A leucine on an exposed strand sits at the centre of this site on the ATP synthase epsilon chain from Helicobacter. A 94-residue minibinder pairs its first strand with that target strand and lays its first helix over the leucine's side chain. The structures and binding effects described here all come from computation, and none has been measured.

Target sequence: MENLTLSIVTPYGSIYNGEVKYVVIPGSEGEFGVFPGHCNLLSLLKVGVIEFENLEGNKGLVAINWGHAQISDTDVNIIADGAVAIAGNTESEIVAAISDAKTLLKEASDDSALFGMVVSRVESDYKNFIK

Starting binder sequence: SRLRRDIRRVVRFLRFVIDYLRANVPEELFQILKPDLEIMIGFVRDLPNSGLSDDAELDAEYDLNINQAMLFIKDGGDRYKFIVQGGEVVQVPQ

The two are predicted to dock like this:
């Protein structure tokens, strides 16, 4: 009851599906947090990153080029044209995911600070991204 | 340009909203809501003629509780918000 179901999909497949405590999305007026009980909203998403925390406290980070979100009191459903999850079982897989995210964000945006944000968040919580 | 890219993205989003409403609200309500979305689409498509810079950024939302489309424009340091009210697009305070 006190959780969100988060789904992130692209035309090529599912990027994430699971229960989370909250999700932060790159919305119309900047990043905003979605928690259980959020109002019903359809929102265009800017190029940027989606951040969430699962029920065990583990963080997730997904870069997107653009998309939209359907938000309700219990669900966040995101459809993105392209997305890269920052995840892996080894450091080299995480580095590869970061490189893929760089390519996605660079192609979608003139703002190089978005990639710097991805790197900064991964470096500060590096262990959360190695499975 | 960024403006023209964002116009395409916003129009695509507003068309998704139309499809969403068609599938999820009663037909009578959908027929009341659709014209406002078409008005906003027309406004967005005409934005290159509005004096905005080529670097202007657009965003959009649809509030499902009050059935209202919102358009956001950022151009340099200026920010604008628009809704459809009374059959026309009007600027509202941020």
């Amino acid at each position: 009851m006190e959780n969100l179901t988060l789904s992130i999909v692209t035309p090529y497949g599912s990027i994430y599906n699971g229960e989370v405590k909250y999700v932060v999305i790159p919305g119309s007026e900047g990043e905003f947090g979605v928690f259980p009980g959020h109002c019903n909203l359809l929102s265009l998403l800017k190029v940027g990153v989606i951040e969430f925390e699962n029920l065990e406290g583990n963080k997730g980070l997904v870069a997107i080029n653009w998309g939209h979100a359907q938000i309700s009191d219990t669900d966040v459903n995101i459809i993105a044209d392209g997305a890269v999850a920052i995840a892996g079982n080894t450091e080299s897989e995480i580095v590869a995911a970061i490189s893929d995210a760089k390519t996605l964000l660079k192609e979608a945006s003139d703002d190089s600070a978005l990639f710097g944000m991805v790197v900064s968040r991964v470096e500060s919580d590096y262990k959360n991204f190695i499975k | 340009s960024r403006l023209r890219r964002d116009i395409r993205r916003v129009v695509r989003f507003l068309r998704f909203v139309i499809d969403y409403l068609r599938a999820n609200v009663p037909e009578e309500l959908f027929q009341i809501l659709k014209p406002d979305l078409e008005i906003m689409i027309g406004f967005v498509r005409d934005l290159p003629n509005s004096g905005l810079s080529d670097d202007a950024e657009l965003d959009a939302e649809y509030d499902l509780n009050i059935n209202q489309a919102m358009l956001f424009i950022k151009d340099g340091g200026d920010r604008y918000k628009f809704i459809v009210q009374g059959g026309e697009v009007v600027q509202v305070p941020q």

The central leucine is target Leu42, covered by binder Phe13, Phe16, Val17, Tyr20, Tyr62 and Leu64. Binder Ala60, Tyr62 and Leu64 form backbone hydrogen bonds with target Leu44, Leu42 and Asn40, respectively. Each mutant is compared with its parent, the best design up to that point, and all changes are in the binder.

The p.Val10Ile mutant, in the first helix, is predicted to bind worse and is set aside. Valine only grazes target Leu44, and isoleucine does no more. There may be little room for an extra carbon here, though the contacts do not show why it hurts.

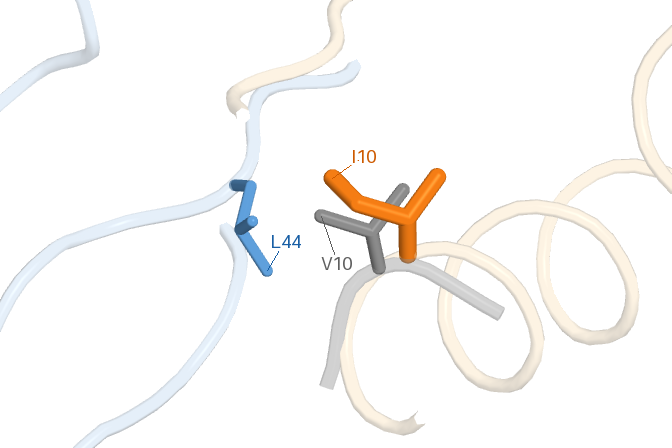
The p.Val10Ile change beside target Leu44, with the old side chain in gray, the new one in orange and the target in blue. Throughout, dashed lines are the polar contacts of just the one model drawn; the text counts only contacts that most of the models share.

Combining p.Arg9Ile, p.Phe13Leu, p.Ala60His and p.Asp63Lys is expected to hurt badly, so the parent stays. In the parent, Arg9 rests on target Trp66, Phe13 fits against target Leu42, Ser43, Leu44 and His68, Ala60 pairs with the target strand, and Asp63 skims target Asn40 and Leu41. The mutant cannot be placed reliably on the target. A smaller side chain at 13 or a bulkier one at 60 could plausibly spoil the fit, but no single change can be blamed.

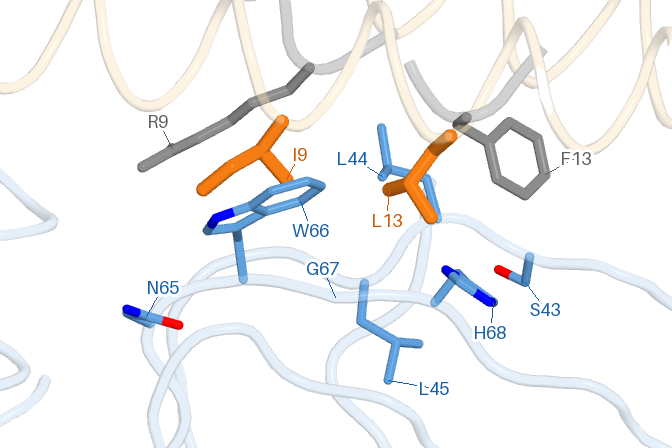
The p.Phe13Leu and p.Arg9Ile changes laid onto the parent's pose, with target residues including Leu44, Trp66 and His68.

With p.Phe16Trp, the design is predicted to bind better, and this mutant becomes the parent. Both rings reach from the first helix to target Leu42 and His68, and the larger indole probably covers that surface more fully. Elsewhere, binder Asp6 gains a salt bridge to target Lys46.

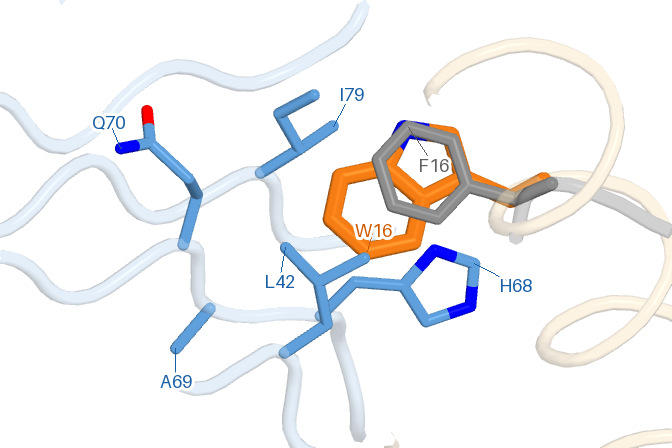
The p.Phe16Trp change with target Leu42, His68, Ala69, Gln70 and Ile79.

The pair p.Asp6Arg and p.Asp59Ser is expected to help, and both changes are carried forward. In the first helix, Arg6 gives up the salt bridge to target Lys46 and finds no lasting partner. In the first strand, Asp59 lies against target Ser28 and Lys46 and hydrogen-bonds to the Ser28 backbone, whereas the smaller Ser59 touches and hydrogen-bonds to Ser28 alone.

The surrounding contacts also shift. Binder Arg2 gains a salt bridge to target Asp110, the backbone of binder Ala60 bonds to target Ser28, and binder Phe72 meets target Glu29. Hydrogen bonds from binder Arg5 to target Ala108 and from binder Leu58 to target Lys46 are lost. A neutral serine may suit the neighbourhood of the acidic Glu29, but the two changes are not tested separately.

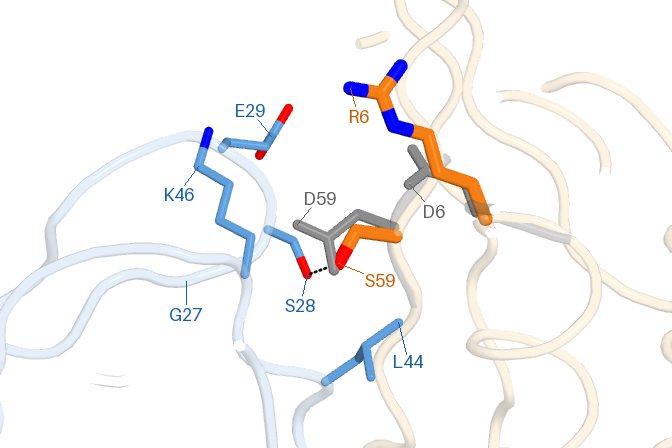
The p.Asp59Ser and p.Asp6Arg changes with target residues including Ser28, Glu29 and Lys46.

Predicted binding is about the same after p.Arg5Lys, which is not kept. The parent's arginine, early in the first helix, only brushes target Ala108, and lysine holds no steady contact. The charge is preserved, and there seems to be little else to lose.

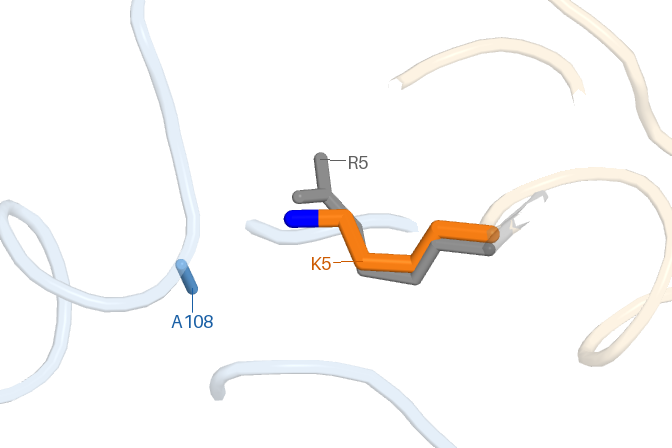
The p.Arg5Lys change near target Ala108.

A mutant carrying p.Arg12Gln and p.Phe13Ser is predicted to bind far worse and is dropped. It has no dependable bound model, so only the old contacts can be read: binder Arg12 against target Trp66, and binder Phe13 among target Leu42, Ser43, Leu44 and His68. Replacing that phenyl ring with a small polar group probably leaves a hydrophobic patch uncovered, although the change at 12 may contribute.

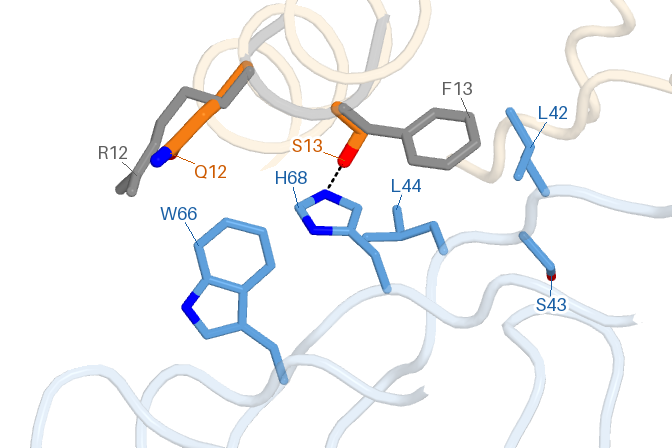
The p.Phe13Ser and p.Arg12Gln changes with target Leu42, Ser43, Leu44, Trp66 and His68.

In the loop after the first strand, p.Leu64Val is expected to make little difference, and leucine is retained. Valine preserves the backbone hydrogen bond to target Asn40 and the packing against Asn40 and Leu42. New contacts appear elsewhere without a net benefit: binder Arg2 with the backbone of target Asp110, binder Trp16 with target Gln70, and binder Arg79 with target Glu29.

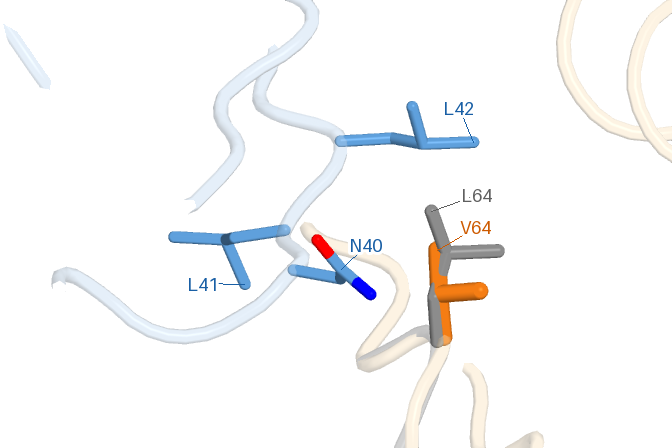
The p.Leu64Val change with target Asn40, Leu41 and Leu42.

The first-helix change p.Val17Ile is expected to hurt, so valine stays. Either residue presses against target Leu42, and the contacts alone do not explain the difference. With aromatic side chains already gathered around that leucine, the added carbon may crowd them.

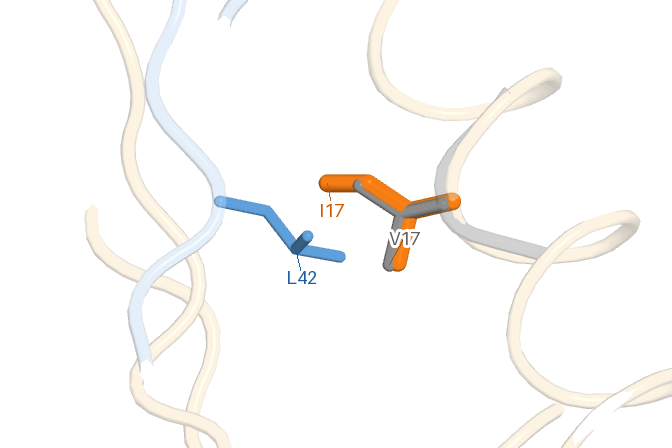
The p.Val17Ile change beside target Leu42.

Together, p.Val10Trp, p.Glu61Gln, p.Asp63Phe and p.Arg79His give a mutant that is predicted to bind much worse, and none is kept. Binder Trp10 and Phe63 lean on target Leu44 and Leu41, respectively, where the old residues hardly reach. In the first strand, Gln61 keeps the glutamate's contacts with target Leu41 and Ser43 but loses Ser28. Position 79, in the binder's third strand, has no stable partner before or after.

Binder Arg5 replaces Arg2 in the salt bridge to target Asp110, while the hydrogen bonds from binder Ala60 to target Ser28 and from binder Asn65 to target Asn40 disappear. The added bulk may disturb the polar contacts along the strand, though the cause is not isolated.

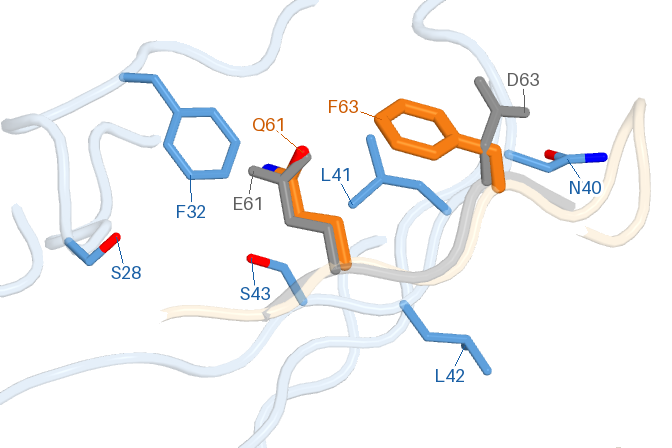
The p.Glu61Gln and p.Asp63Phe changes with target residues including Ser28, Asn40, Leu41 and Ser43.

The p.Tyr62Phe mutant is predicted to bind about as well as the parent and does not replace it. This first-strand position keeps both its backbone hydrogen bond and its ring contact with target Leu42, which suggests that the hydroxyl adds little.

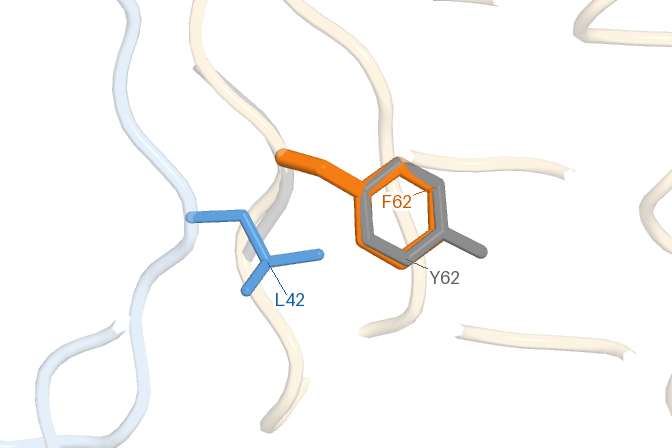
The p.Tyr62Phe change beside target Leu42.

Making p.Arg6Asp, p.Arg9Gln, p.Arg12Ala and p.Asn65Asp at once is expected to help, and the result is the new parent. The return of Asp6 restores the salt bridge to target Lys46. Binder Gln9 and Ala12 still lie against target Trp66, so that contact does not require long arginines. In the binder loop, Asp65 keeps the asparagine's hydrogen bond to target Asn40, adds one to its backbone and settles against the residue.

The hydrogen bonds from binder Arg5 to target Ala108 and from binder Leu58 to target Lys46 return, while that from binder Ala60 to target Ser28 goes. A less positive helix may sit more comfortably near Lys46, but the credit belongs to the set as a whole.

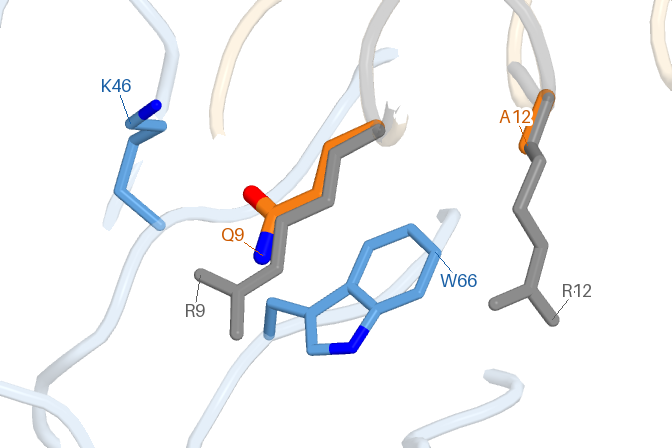
The p.Arg9Gln and p.Arg12Ala changes with target Lys46 and Trp66.

On the second strand, p.Phe72Leu leaves predicted binding essentially unchanged and is not adopted. Phenylalanine spans target Ser28 and Glu29, whereas leucine reaches only Glu29. A new salt bridge from binder Lys81 to that glutamate may offset the loss, or the ring may simply matter little.

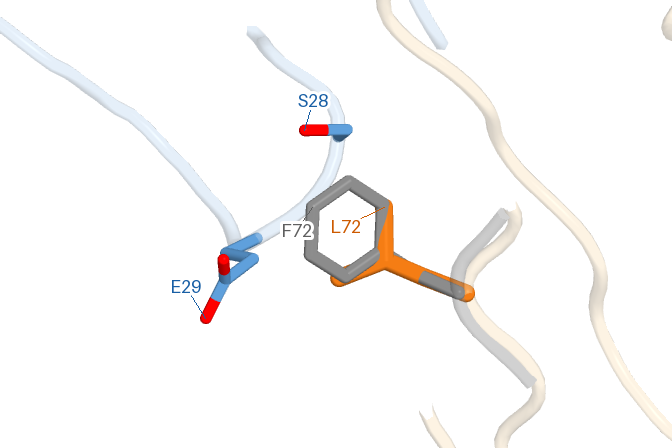
The p.Phe72Leu change with target Ser28 and Glu29.

Pairing p.Tyr20Phe with p.Asp36Glu is expected to be neutral, and the parent stands. The ring at binder position 20 meets target Leu42 and Gln70 with or without its hydroxyl. Neither acid at position 36, in the second helix, engages the target consistently.

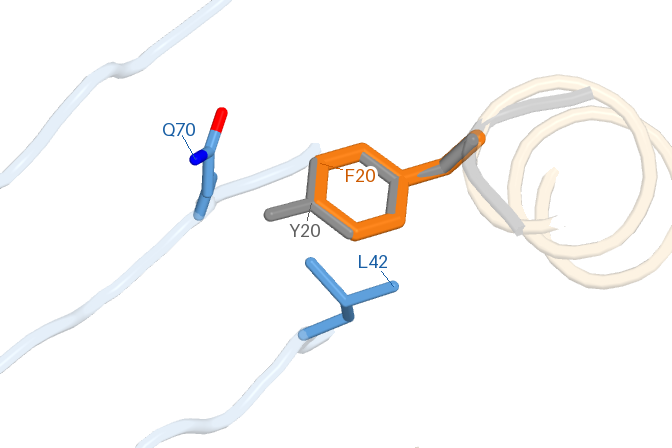
The p.Tyr20Phe change with target Leu42 and Gln70.

The mutant with p.Gln9Tyr, p.Ala12Asn, p.Trp16Met and p.Ala60Lys is predicted to bind far worse and is discarded. Its position on the target is uncertain. The changes affect both helix residues facing target Trp66, remove the indole that now covers target Leu42, His68 and Gln70, and put a long charged side chain where the binder strand pairs with target Leu44. Both mutants that enlarge Ala60 fare badly, which hints at limited space, but each also loses a central aromatic ring.

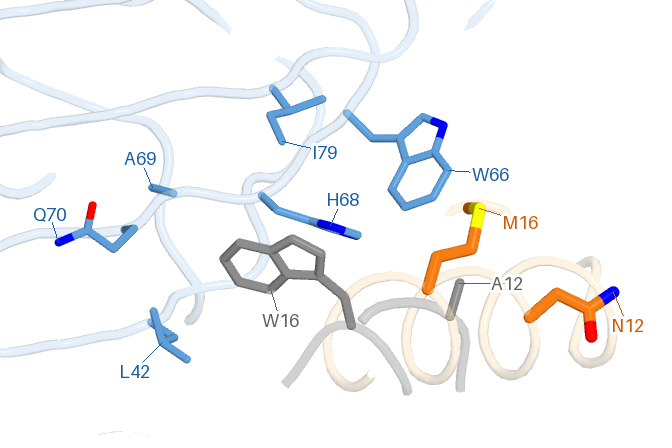
The p.Trp16Met and p.Ala12Asn changes laid onto the parent's pose, with target residues including Leu42, Trp66, His68 and Gln70.

No appreciable effect on binding is predicted for p.Gly86Asn, and glycine remains. This fits a binder loop position where neither residue makes lasting contact with the target.

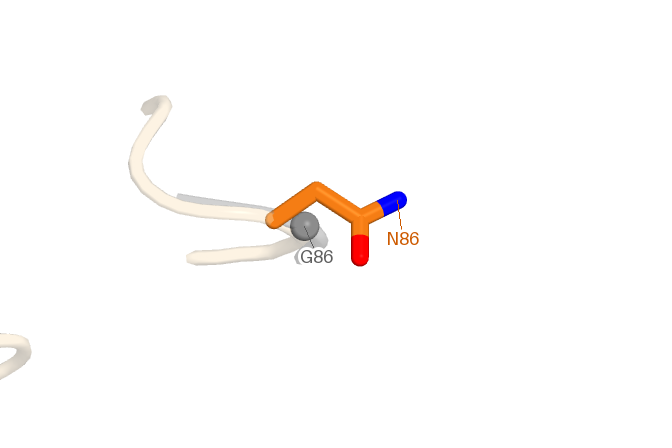
The p.Gly86Asn change, with no target residue near enough to draw.

The changes p.Leu58Phe and p.Gln94Ser are together expected neither to help nor to hurt, and are left behind. First-strand position 58 bonds to target Lys46 through its backbone, which phenylalanine can do as well as leucine. At the binder's C terminus, serine loses only a glancing contact with target Glu29.

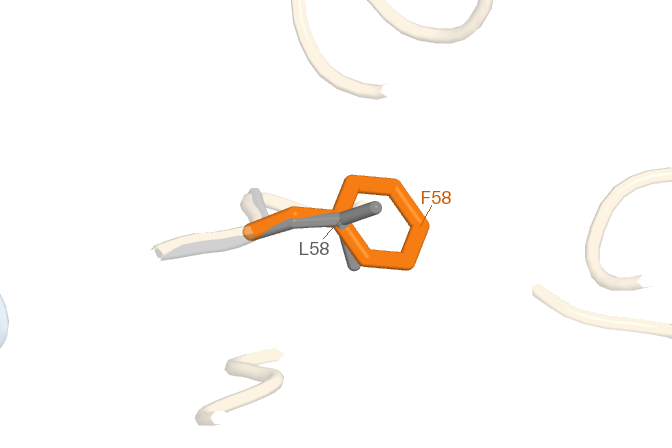
The p.Leu58Phe change, with no target residue within drawing range.

With p.Leu64Arg, predicted binding stays level, so the parent is unchanged. Arginine keeps the backbone bond to target Asn40 and still lies against Asn40 and Leu42, presumably using its aliphatic stem. Binder Ala60 regains its bond to target Ser28, while binder Asp65 loses its packing against target Asn40. The tolerance of both valine and arginine suggests that the backbone matters more here than the side chain.

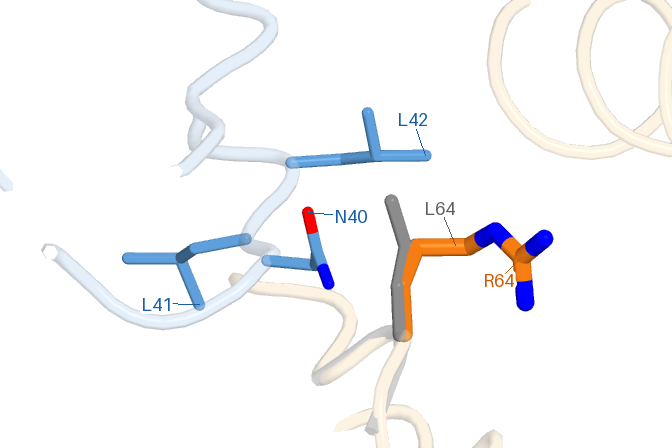
The p.Leu64Arg change with target Asn40, Leu41 and Leu42.

Introducing p.Phe13Asp, p.Ser59Arg, p.Glu61Asp and p.Tyr62Arg is expected to hurt severely, and the parent is retained. No trustworthy bound arrangement emerges. In the parent, Phe13 and Tyr62 cover target Leu42, Ser59 touches target Ser28, and Glu61 hydrogen-bonds to Ser28 while lying along target Leu41 and Ser43. Burying charges in place of the two rings is probably costly. Every mutant that replaces Phe13 fares far worse, although none changes it alone.

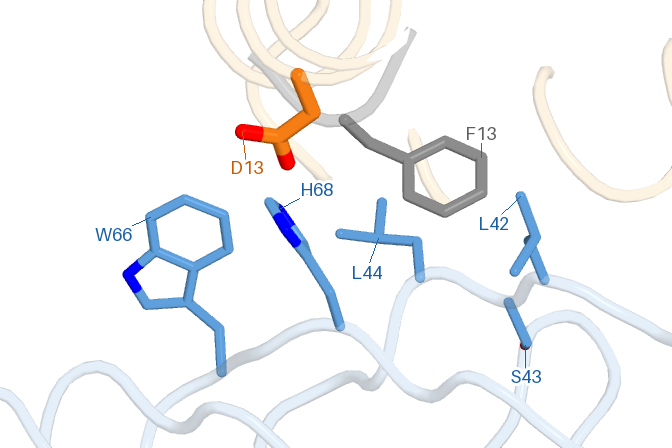
The p.Phe13Asp change with target Leu42, Ser43, Leu44, Trp66 and His68.

The best design overall carries p.Arg9Gln, p.Arg12Ala, p.Phe16Trp, p.Asp59Ser and p.Asn65Asp, with position 6 back at its starting aspartate. It is predicted to bind far better than the start, and its interface is modelled with confidence.

Final binder sequence: SRLRRDIRQVVAFLRWVIDYLRANVPEELFQILKPDLEIMIGFVRDLPNSGLSDDAELSAEYDLDINQAMLFIKDGGDRYKFIVQGGEVVQVPQ

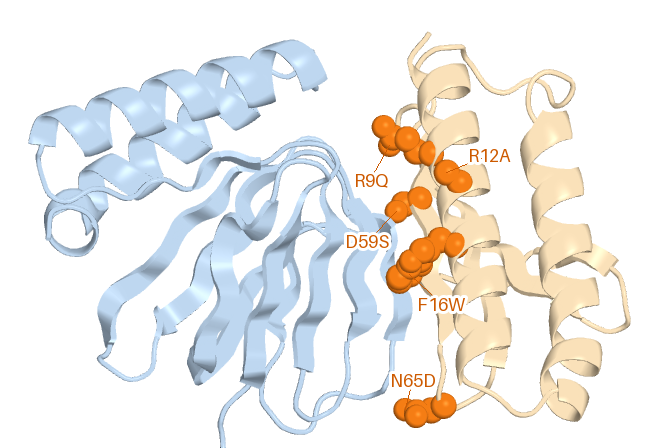
The whole final complex, with the target in pale blue, the binder in pale orange and side chains that differ from the start as orange spheres.

Against this target, the predictions favor a closely fitted hydrophobic cover over Leu42 and its neighbours. On the binder helix, that means phenylalanine at 13, tryptophan at 16 and valine at 10 and 17, with the last three supported by single changes. The rings at binder positions 20 and 62 can be tyrosine or phenylalanine. Backbone pairing through binder positions 60, 62 and 64 holds the target strand, and 64 accepts quite different side chains.

Around this core, the favored binder has Asp6 for target Lys46, Ser59 and Glu61 for target Ser28, Asp65 for target Asn40, and neutral Gln9 and Ala12 over target Trp66, although these preferences rest on combined changes. The predictions argue against extra bulk at binder positions 10 and 17 and, less directly, against small or charged replacements for Phe13 and large side chains at 60.